Interviewer: The target is an aminotransferase class III-fold pyridoxal phosphate-dependent enzyme from Megamonas funiformis.

Target sequence: MGKEEFNICQDISLGHYTHEKSPLGCAIGNAVIEYIENNNILSHVKELETILYTRTKEMKAKFECIGDVRLIGALLRIELVKNRQTKEKATIEAEKVLYLCLEQGLSFKISQGCVLTLAPPLIISPEELNLAMDKLEYALTQVFRHNI

Starting binder: SHERARRMRELREAKRYFGEVMKEALEDAKGAPDKKLLRELKRLIRKMKKAKNQREAAFYLGIAYRVATELLAQV

The two are predicted to dock like this:
């Protein structure tokens, strides 16, 4: 009966950016503490990394618009380009992907106009993470409908 | 005890792994314009590495992870 209720981490989206330092930071930290007390956080995060790696490798093979993927732990950045050789930024397309993902409840930040910056909360379930990747893939499909 | 030794080994492994993840994230984030937040990330990583138990390490890791995400979105 020592389980503490936390509610803020259940609504945290991938890549969501926070300005709140103390109260939000404490809520996030406490949620990770509760997870670790019940589970092995290293094993869990490594499972999340495997999902991200596998899904983005598949997406890069499917979508020519993905020029680069960088994964640092569970910190994911995806560069969208109009052409892989020129690296011309797909700025308008990235904004459309962001909007379509927002419609589905998936939020993230865009840097440099075309780099999708996503990081799941560390307590996200593998099922939730795969759903987030499905939403991203759907948005890419809609924006880049002209497959080769 | 056997269980205490296992927990300390898991803590050391987690610190080493997440220390490297956060170091790489910090290196990638060095160009971020928010220099105050960069200093905060460095502080959080240091706190996580000095943590005496998994609970303390996880607390700082959770915050550091979100701060790193914010900084990486700036570059």
């Amino acid at each position: 009966m020592g389980k503490e209720e936390f509610n803020i981490c259940q609504d945290i989206s991938l890549g969501h950016y926070t300005h709140e330092k103390s109260p939000l930071g404490c809520a996030i930290g406490n949620a990770v503490i509760e997870y670790i007390e019940n589970n092995n956080i290293l094993s869990h995060v490594k499972e999340l990394e495997t999902i991200l790696y596998t899904r983005t490798k598949e997406m890069k093979a499917k979508f020519e618009c993905i020029g680069d993927v960088r994964l640092i732990g569970a910190l994911l950045r995806i560069e969208l380009v109009k052409n892989r050789q020129t690296k011309e930024k797909a700025t308008i397309e990235a904004e459309k992907v962001l909007y379509l993902c927002l419609e589905q409840g998936l939020s993230f930040k865009i840097s440099q106009g075309c780099v999708l910056t996503l990081a799941p909360p560390l307590i996200i379930s593998p099922e939730e993470l795969n759903l987030a990747m499905d939403k991203l893939e759907y948005a890419l499909t809609q924006v880049f409908r002209h497959n080769i | 005890s056997h269980e205490r030794a296992r927990r300390m080994r898991e803590l050391r492994e987690a610190k080493r792994y997440f220390g490297e993840v956060m170091k790489e994230a910090l290196e990638d984030a060095k160009g971020a314009p928010d220099k105050k937040l960069l200093r905060e990330l460095k502080r959080l990583i240091r706190k996580m590495k000095k943590a005496k138990n998994q609970r303390e390490a996880a607390f700082y890791l959770g915050i550091a992870y979100r701060v790193a995400t914010e900084l990486l979105a700036q570059v």

Designer: The structures and binding effects are all computed rather than measured, so they may be mistaken.

Interviewer: What does A25Y do in the binder's first helix?

Designer: It is computed to be unfavorable. Alanine only grazes the target's I72 and L75, while tyrosine packs against both and hydrogen-bonds to the I72 backbone. But the binder shifts, and its Y65 loses contact with L75. The ring may be too bulky for this spot.

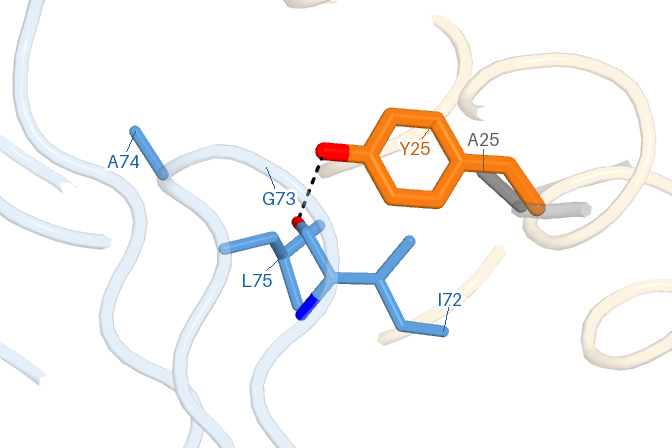
A25Y beside target I72, G73, A74 and L75, with the old side chain gray, the new one orange and target residues blue. Dashes in these pictures mark polar contacts in a single prediction; some don't hold up in repeat predictions, and the text doesn't count them.

Interviewer: And A25I at the same position?

Designer: That edit is computed to be favorable, and the mutant becomes the baseline, the design that further edits build on. Isoleucine turns alanine's faint touch into packing against target I72 and L75. The binder moves here too, but a moderately sized hydrophobic group seems to suit these aliphatic neighbors better than a ring.

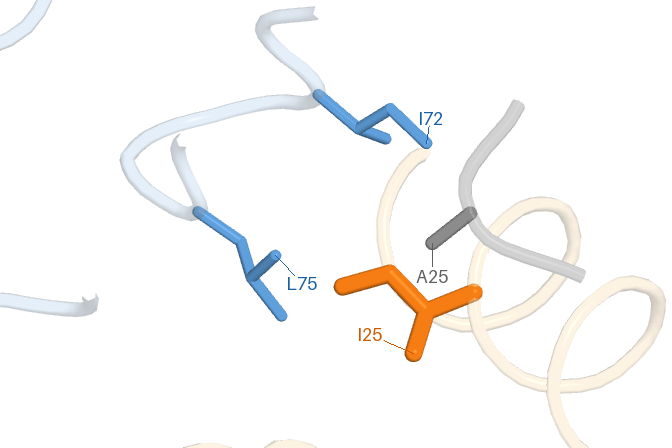
A25I with target I72 and L75.

Interviewer: How does G19V fare, in the same helix?

Designer: It is computed to be strongly unfavorable. Neither residue holds a steady contact with the target, yet the binder repositions: its Y17 stops packing on target E49, and its Q54 loses target I41. Perhaps valine crowds the binder's own fold, disturbing the interface indirectly.

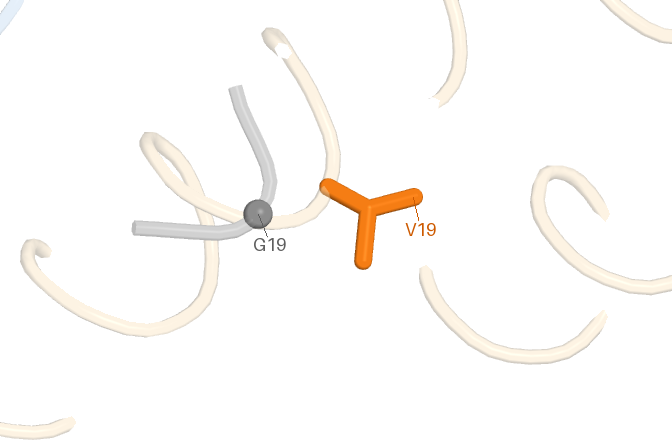
G19V, with no target residue near enough to be drawn.

Interviewer: What about Y17R?

Designer: The computed effect is very unfavorable. The binder's tyrosine lies against target L42, K46 and E49 and hydrogen-bonds to E49. Arginine keeps L42 and forms a salt bridge with E49, but gives up the other packing. A charge pair apparently cannot replace the ring's broad surface.

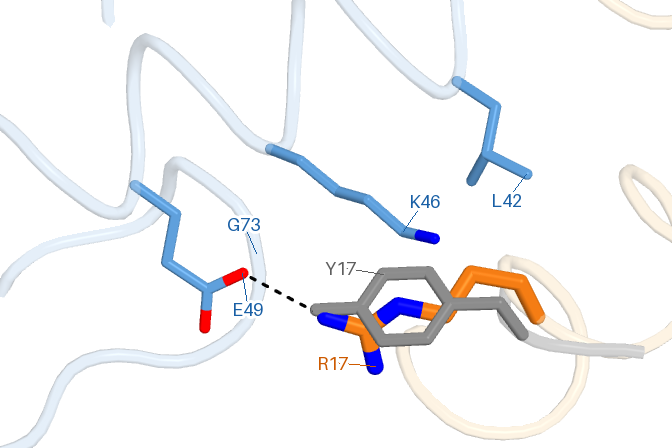
Y17R among target L42, K46, E49 and G73.

Interviewer: What happens with leucine there, Y17L?

Designer: This too is computed to be highly unfavorable. Leucine retains only target L42, with no hydroxyl to offer E49. As the binder shifts, its F59 gains target G29, but its F18, V21 and I25 lose target L42, G73 and I72, respectively. Hydrophobicity alone seems insufficient at this position.

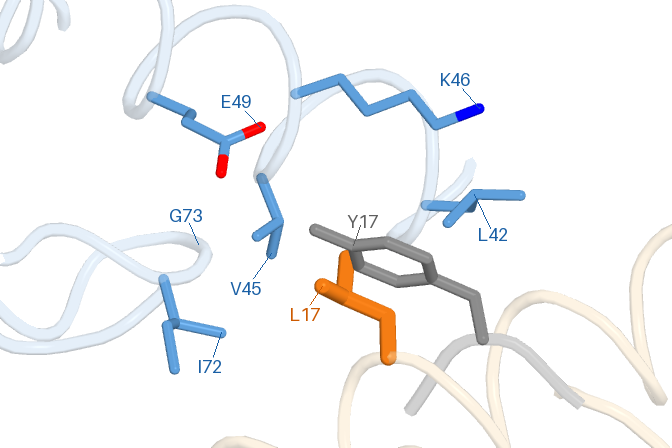
Y17L with target residues including L42, K46 and E49.

Interviewer: In the second helix, what does R43Y do?

Designer: It is computed to be about neutral, so the baseline stands. Arginine just brushes target I12, and tyrosine finds no lasting partner. The binder moves and its F59 picks up target L24, but position 43 itself appears peripheral.

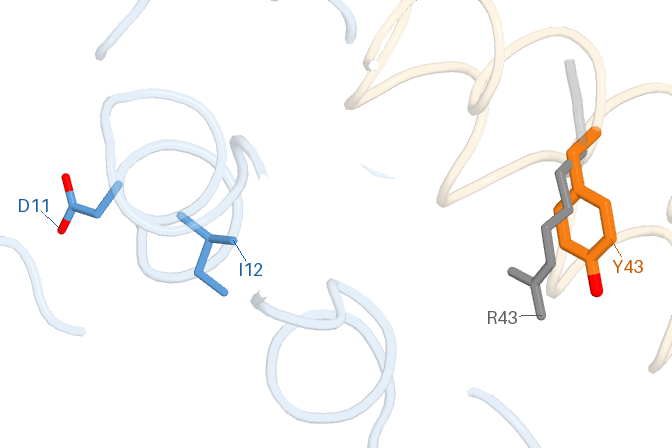
R43Y near target D11 and I12.

Interviewer: And A73E, in the third helix?

Designer: That is computed to be unfavorable. Alanine rests against target K109. Glutamate touches both K109 and S111, but forms no salt bridge with the lysine. It may be paying to shed water from its charge without getting a partner in return.

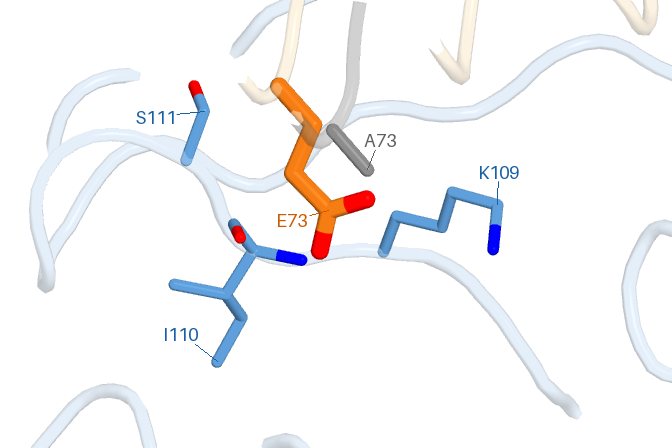
A73E beside target K109, I110 and S111.

Interviewer: Back in the first helix, how does Y17E do?

Designer: By a wide margin, it is computed to be unfavorable. Glutamate makes a salt bridge with target K46, but tyrosine's packing and its hydrogen bond to target E49 disappear, and the binder shifts. With either charge and leucine all falling short, the site seems to want a ring and a polar tip together.

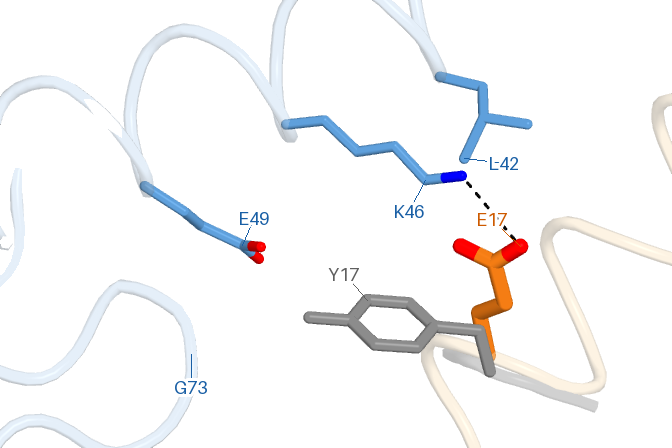
Y17E with target L42, K46, E49 and G73.

Interviewer: Next door, what about F18L?

Designer: The mutant is computed to be markedly unfavorable. Phenylalanine packs on target L42 and V45, whereas leucine meets I41 and V45. The binder settles differently, and its Q54 no longer packs on I41. This hydrophobic patch probably needs the larger, flatter side chain.

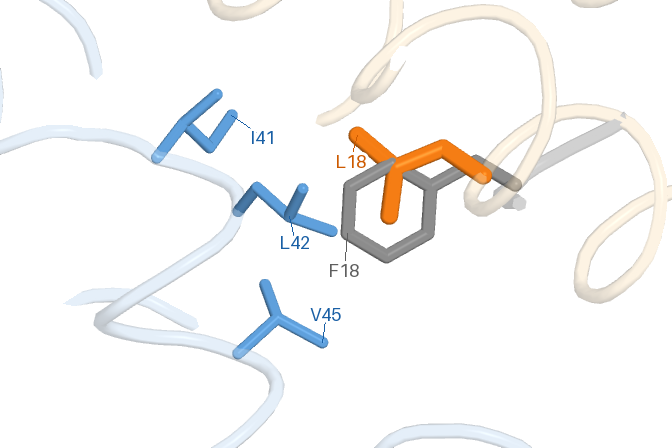
F18L against target I41, L42 and V45.

Interviewer: What comes of E40P in the second helix?

Designer: It is computed to be unfavorable. Glutamate makes only a glancing contact with target I12, proline makes no steady one, and binder E70 gains packing on target K109. Those contacts don't explain the result. Proline lacks a backbone amide hydrogen and may unsettle the helix.

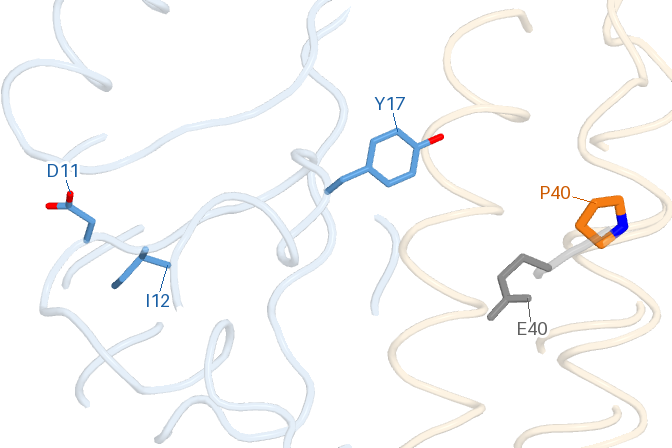
E40P near the target's D11, I12 and Y17.

Interviewer: How does F18R turn out?

Designer: Strongly unfavorable, as computed. The mutant has no reliably predicted placement on the target, so its contacts can't be described. A plausible cause is that a charged group is poorly suited to target L42 and V45, where phenylalanine packs.

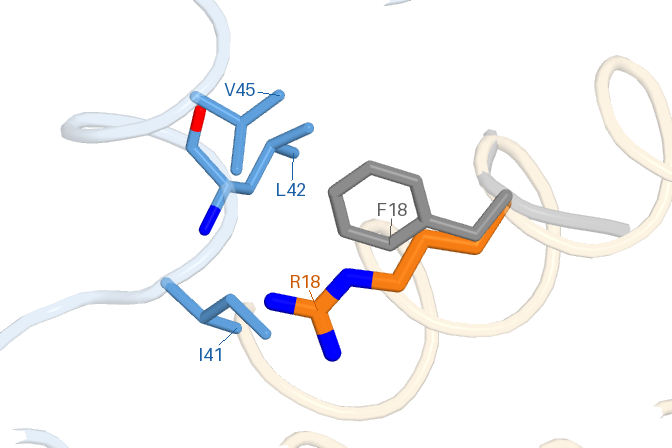
F18R laid onto the baseline's pose, with target I41, L42 and V45.

Interviewer: Further along that helix, what does E24V do?

Designer: It is computed to be favorable, and this mutant, which also carries A25I, is the new baseline. Glutamate makes a salt bridge with target R70 and packs on I72; valine keeps only the packing. Binder Y65 gains a hydrogen bond to the backbone of target G73 and loses packing on A74, while binder I25 lets go of I72. A compact nonpolar neighbor for I72 may be worth more than the salt bridge, though the adjustment at Y65 could also contribute.

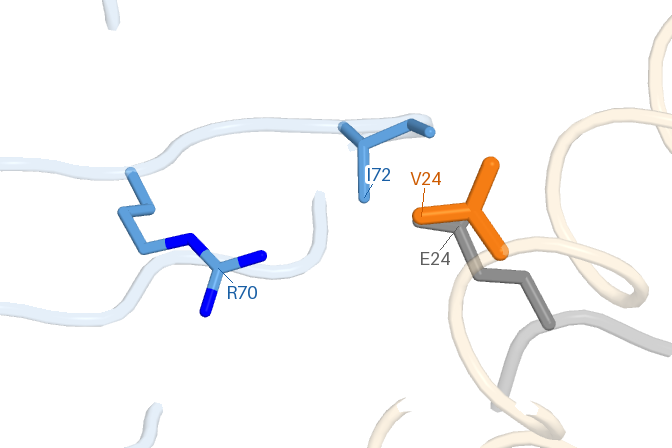
E24V with target R70 and I72.

Interviewer: And tryptophan, in F18W?

Designer: That edit is computed to be very unfavorable. In this baseline, phenylalanine covers target I41, L42 and V45. Tryptophan keeps only V45 and reaches target G73, and the binder is displaced. Binder E10 loses target N40, binder V21 loses G73, and binder Y65 moves its hydrogen bond from the G73 backbone to that of A74. The site seems to select for phenylalanine's size and shape.

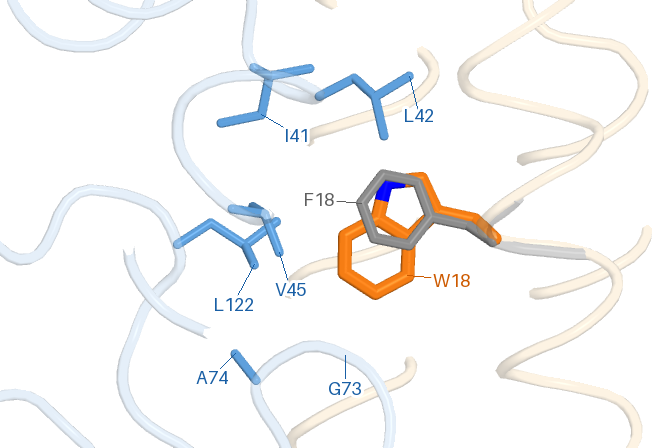
F18W among target residues including I41, L42, V45 and G73.

Interviewer: What is the result of L72P, near the end of the third helix?

Designer: The computed result is unfavorable. Leucine packs on target L75, while proline only skims target R77 and Q112. The binder shifts, bringing its E13, A14 and Q54 to target L42, but its E10, F18 and I25 lose target N40, L42 and L75, respectively. Lost hydrophobic contact and a strained helix may both play a part.

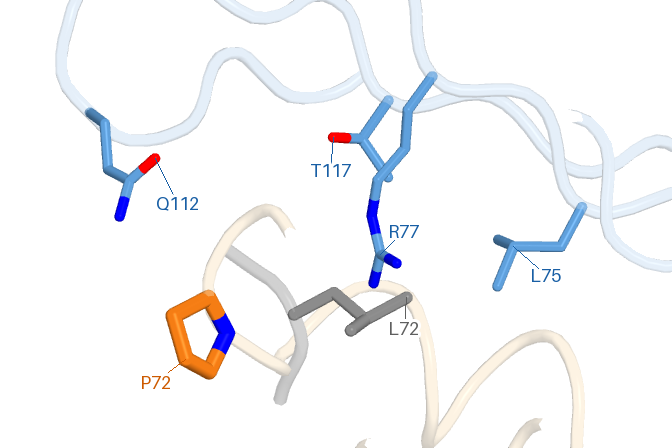
L72P with target L75, R77, Q112 and T117.

Interviewer: How about reversing a charge in that helix with R66E?

Designer: The reversal is computed to be unfavorable. Arginine packs on target A119 and hydrogen-bonds to its backbone, whereas glutamate has no stable contact. That is consistent with glutamate being shorter and unable to donate a hydrogen bond to a backbone carbonyl.

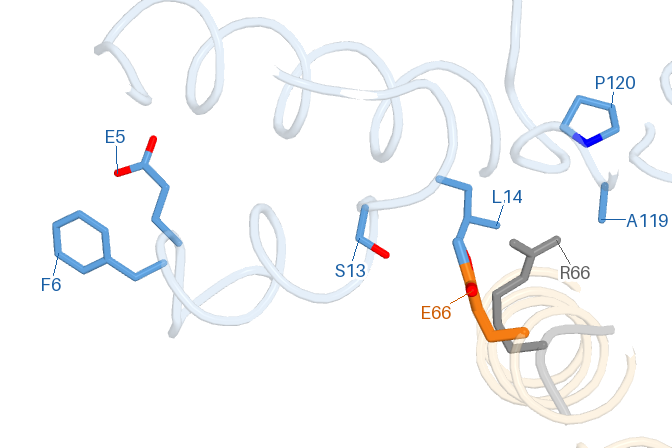
R66E with nearby target residues including A119 and P120.

Interviewer: What does Q54S do, earlier in that helix?

Designer: It is computed to be heavily unfavorable. Glutamine both packs on target I41 and hydrogen-bonds to its backbone. Serine manages just a light touch on target I36, and the binder moves. Although also polar, it is probably too short to reach the same anchor.

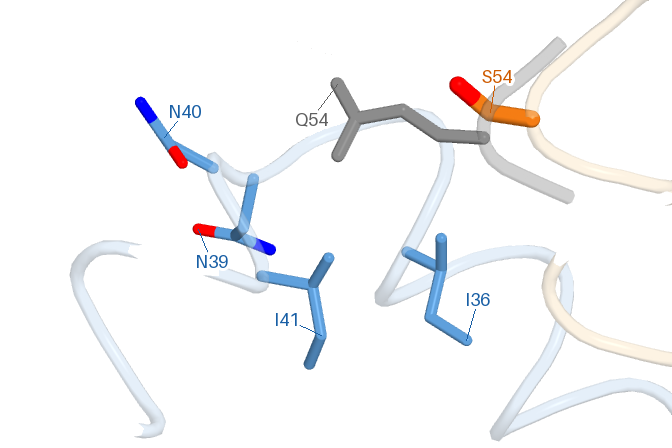
Q54S beside target I36, N39, N40 and I41.

Interviewer: And P33K, in a loop of the binder?

Designer: Its computed effect is roughly neutral, and it isn't kept. Neither proline nor lysine engages the target steadily, which suggests the swap is tolerated because it lies away from the interface.

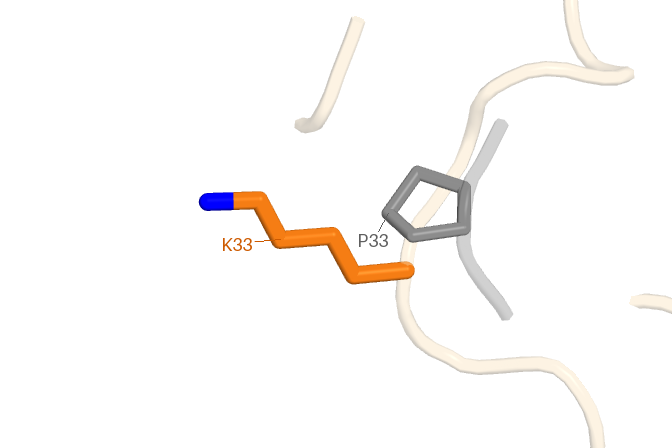
P33K, with no target residue within drawing range.

Interviewer: What happens with Y65F in the third helix?

Designer: Removing that hydroxyl is computed to be strongly unfavorable. Tyrosine hydrogen-bonds to the backbone of target G73 and packs on G73 and L122. Phenylalanine lies against target L75 instead, and binder T69 gains target A119. The hydroxyl likely holds the ring in place as well as supplying a bond.

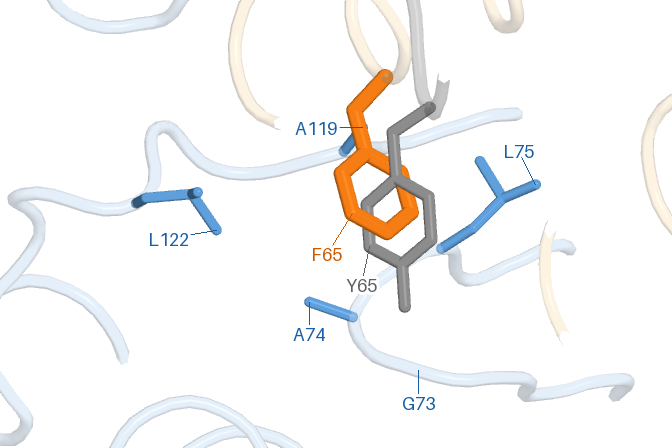
Y65F among target G73, A74, L75, A119 and L122.

Interviewer: How does A73S compare?

Designer: It is computed to be essentially neutral, leaving the baseline unchanged. Alanine now sits only loosely by target K109, I110 and S111, and serine packs on K109. Given the earlier glutamate result, this spot seems to accept small, uncharged residues more readily than a longer acidic one.

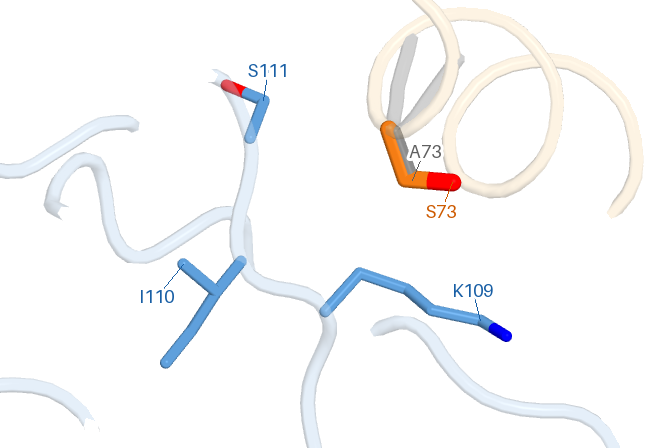
A73S next to target K109, I110 and S111.

Interviewer: Which design comes out best overall?

Designer: The one carrying A25I and E24V. It is computed to be far more favorable than the start, and its interface is predicted with confidence.

Final binder: SHERARRMRELREAKRYFGEVMKVILEDAKGAPDKKLLRELKRLIRKMKKAKNQREAAFYLGIAYRVATELLAQV

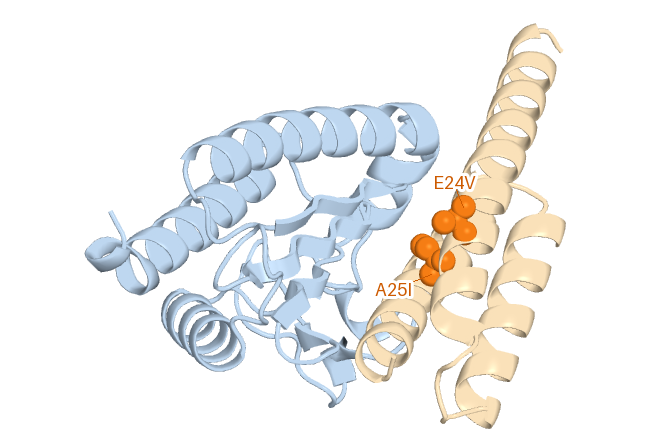
The whole final complex, with the target pale blue, the binder pale orange and the side chains that differ from the start as orange spheres.

Interviewer: So what does this target want from a binder?

Designer: The predictions favor an interface carried by the first and third helices. In the first, they favor tyrosine at 17, packing on target L42 and K46 and bonding to E49, and phenylalanine at 18, covering target I41, L42 and V45. Moderately sized aliphatic residues suit the target's I72 and L75: valine at 24 and isoleucine at 25.

In the third helix, they favor side chains that both pack and hydrogen-bond to the target's backbone: binder Q54 to I41, Y65 to G73 and R66 to A119. Leucine at 72 adds contact with target L75. The model also has salt bridges from binder D28, R55 and E70 to target R77, E37 and K109, respectively, though no edit tests them directly.

The predictions argue against trading the aromatic anchors for charges, resizing the residue at 18, putting tyrosine at 25, or removing the groups that reach the target's backbone. They also disfavor valine in place of glycine at 19, proline at helical positions 40 and 72, and glutamate at 73. An added contact or salt bridge is not enough by itself; the predictions favor side chains that fit while leaving these anchors in place.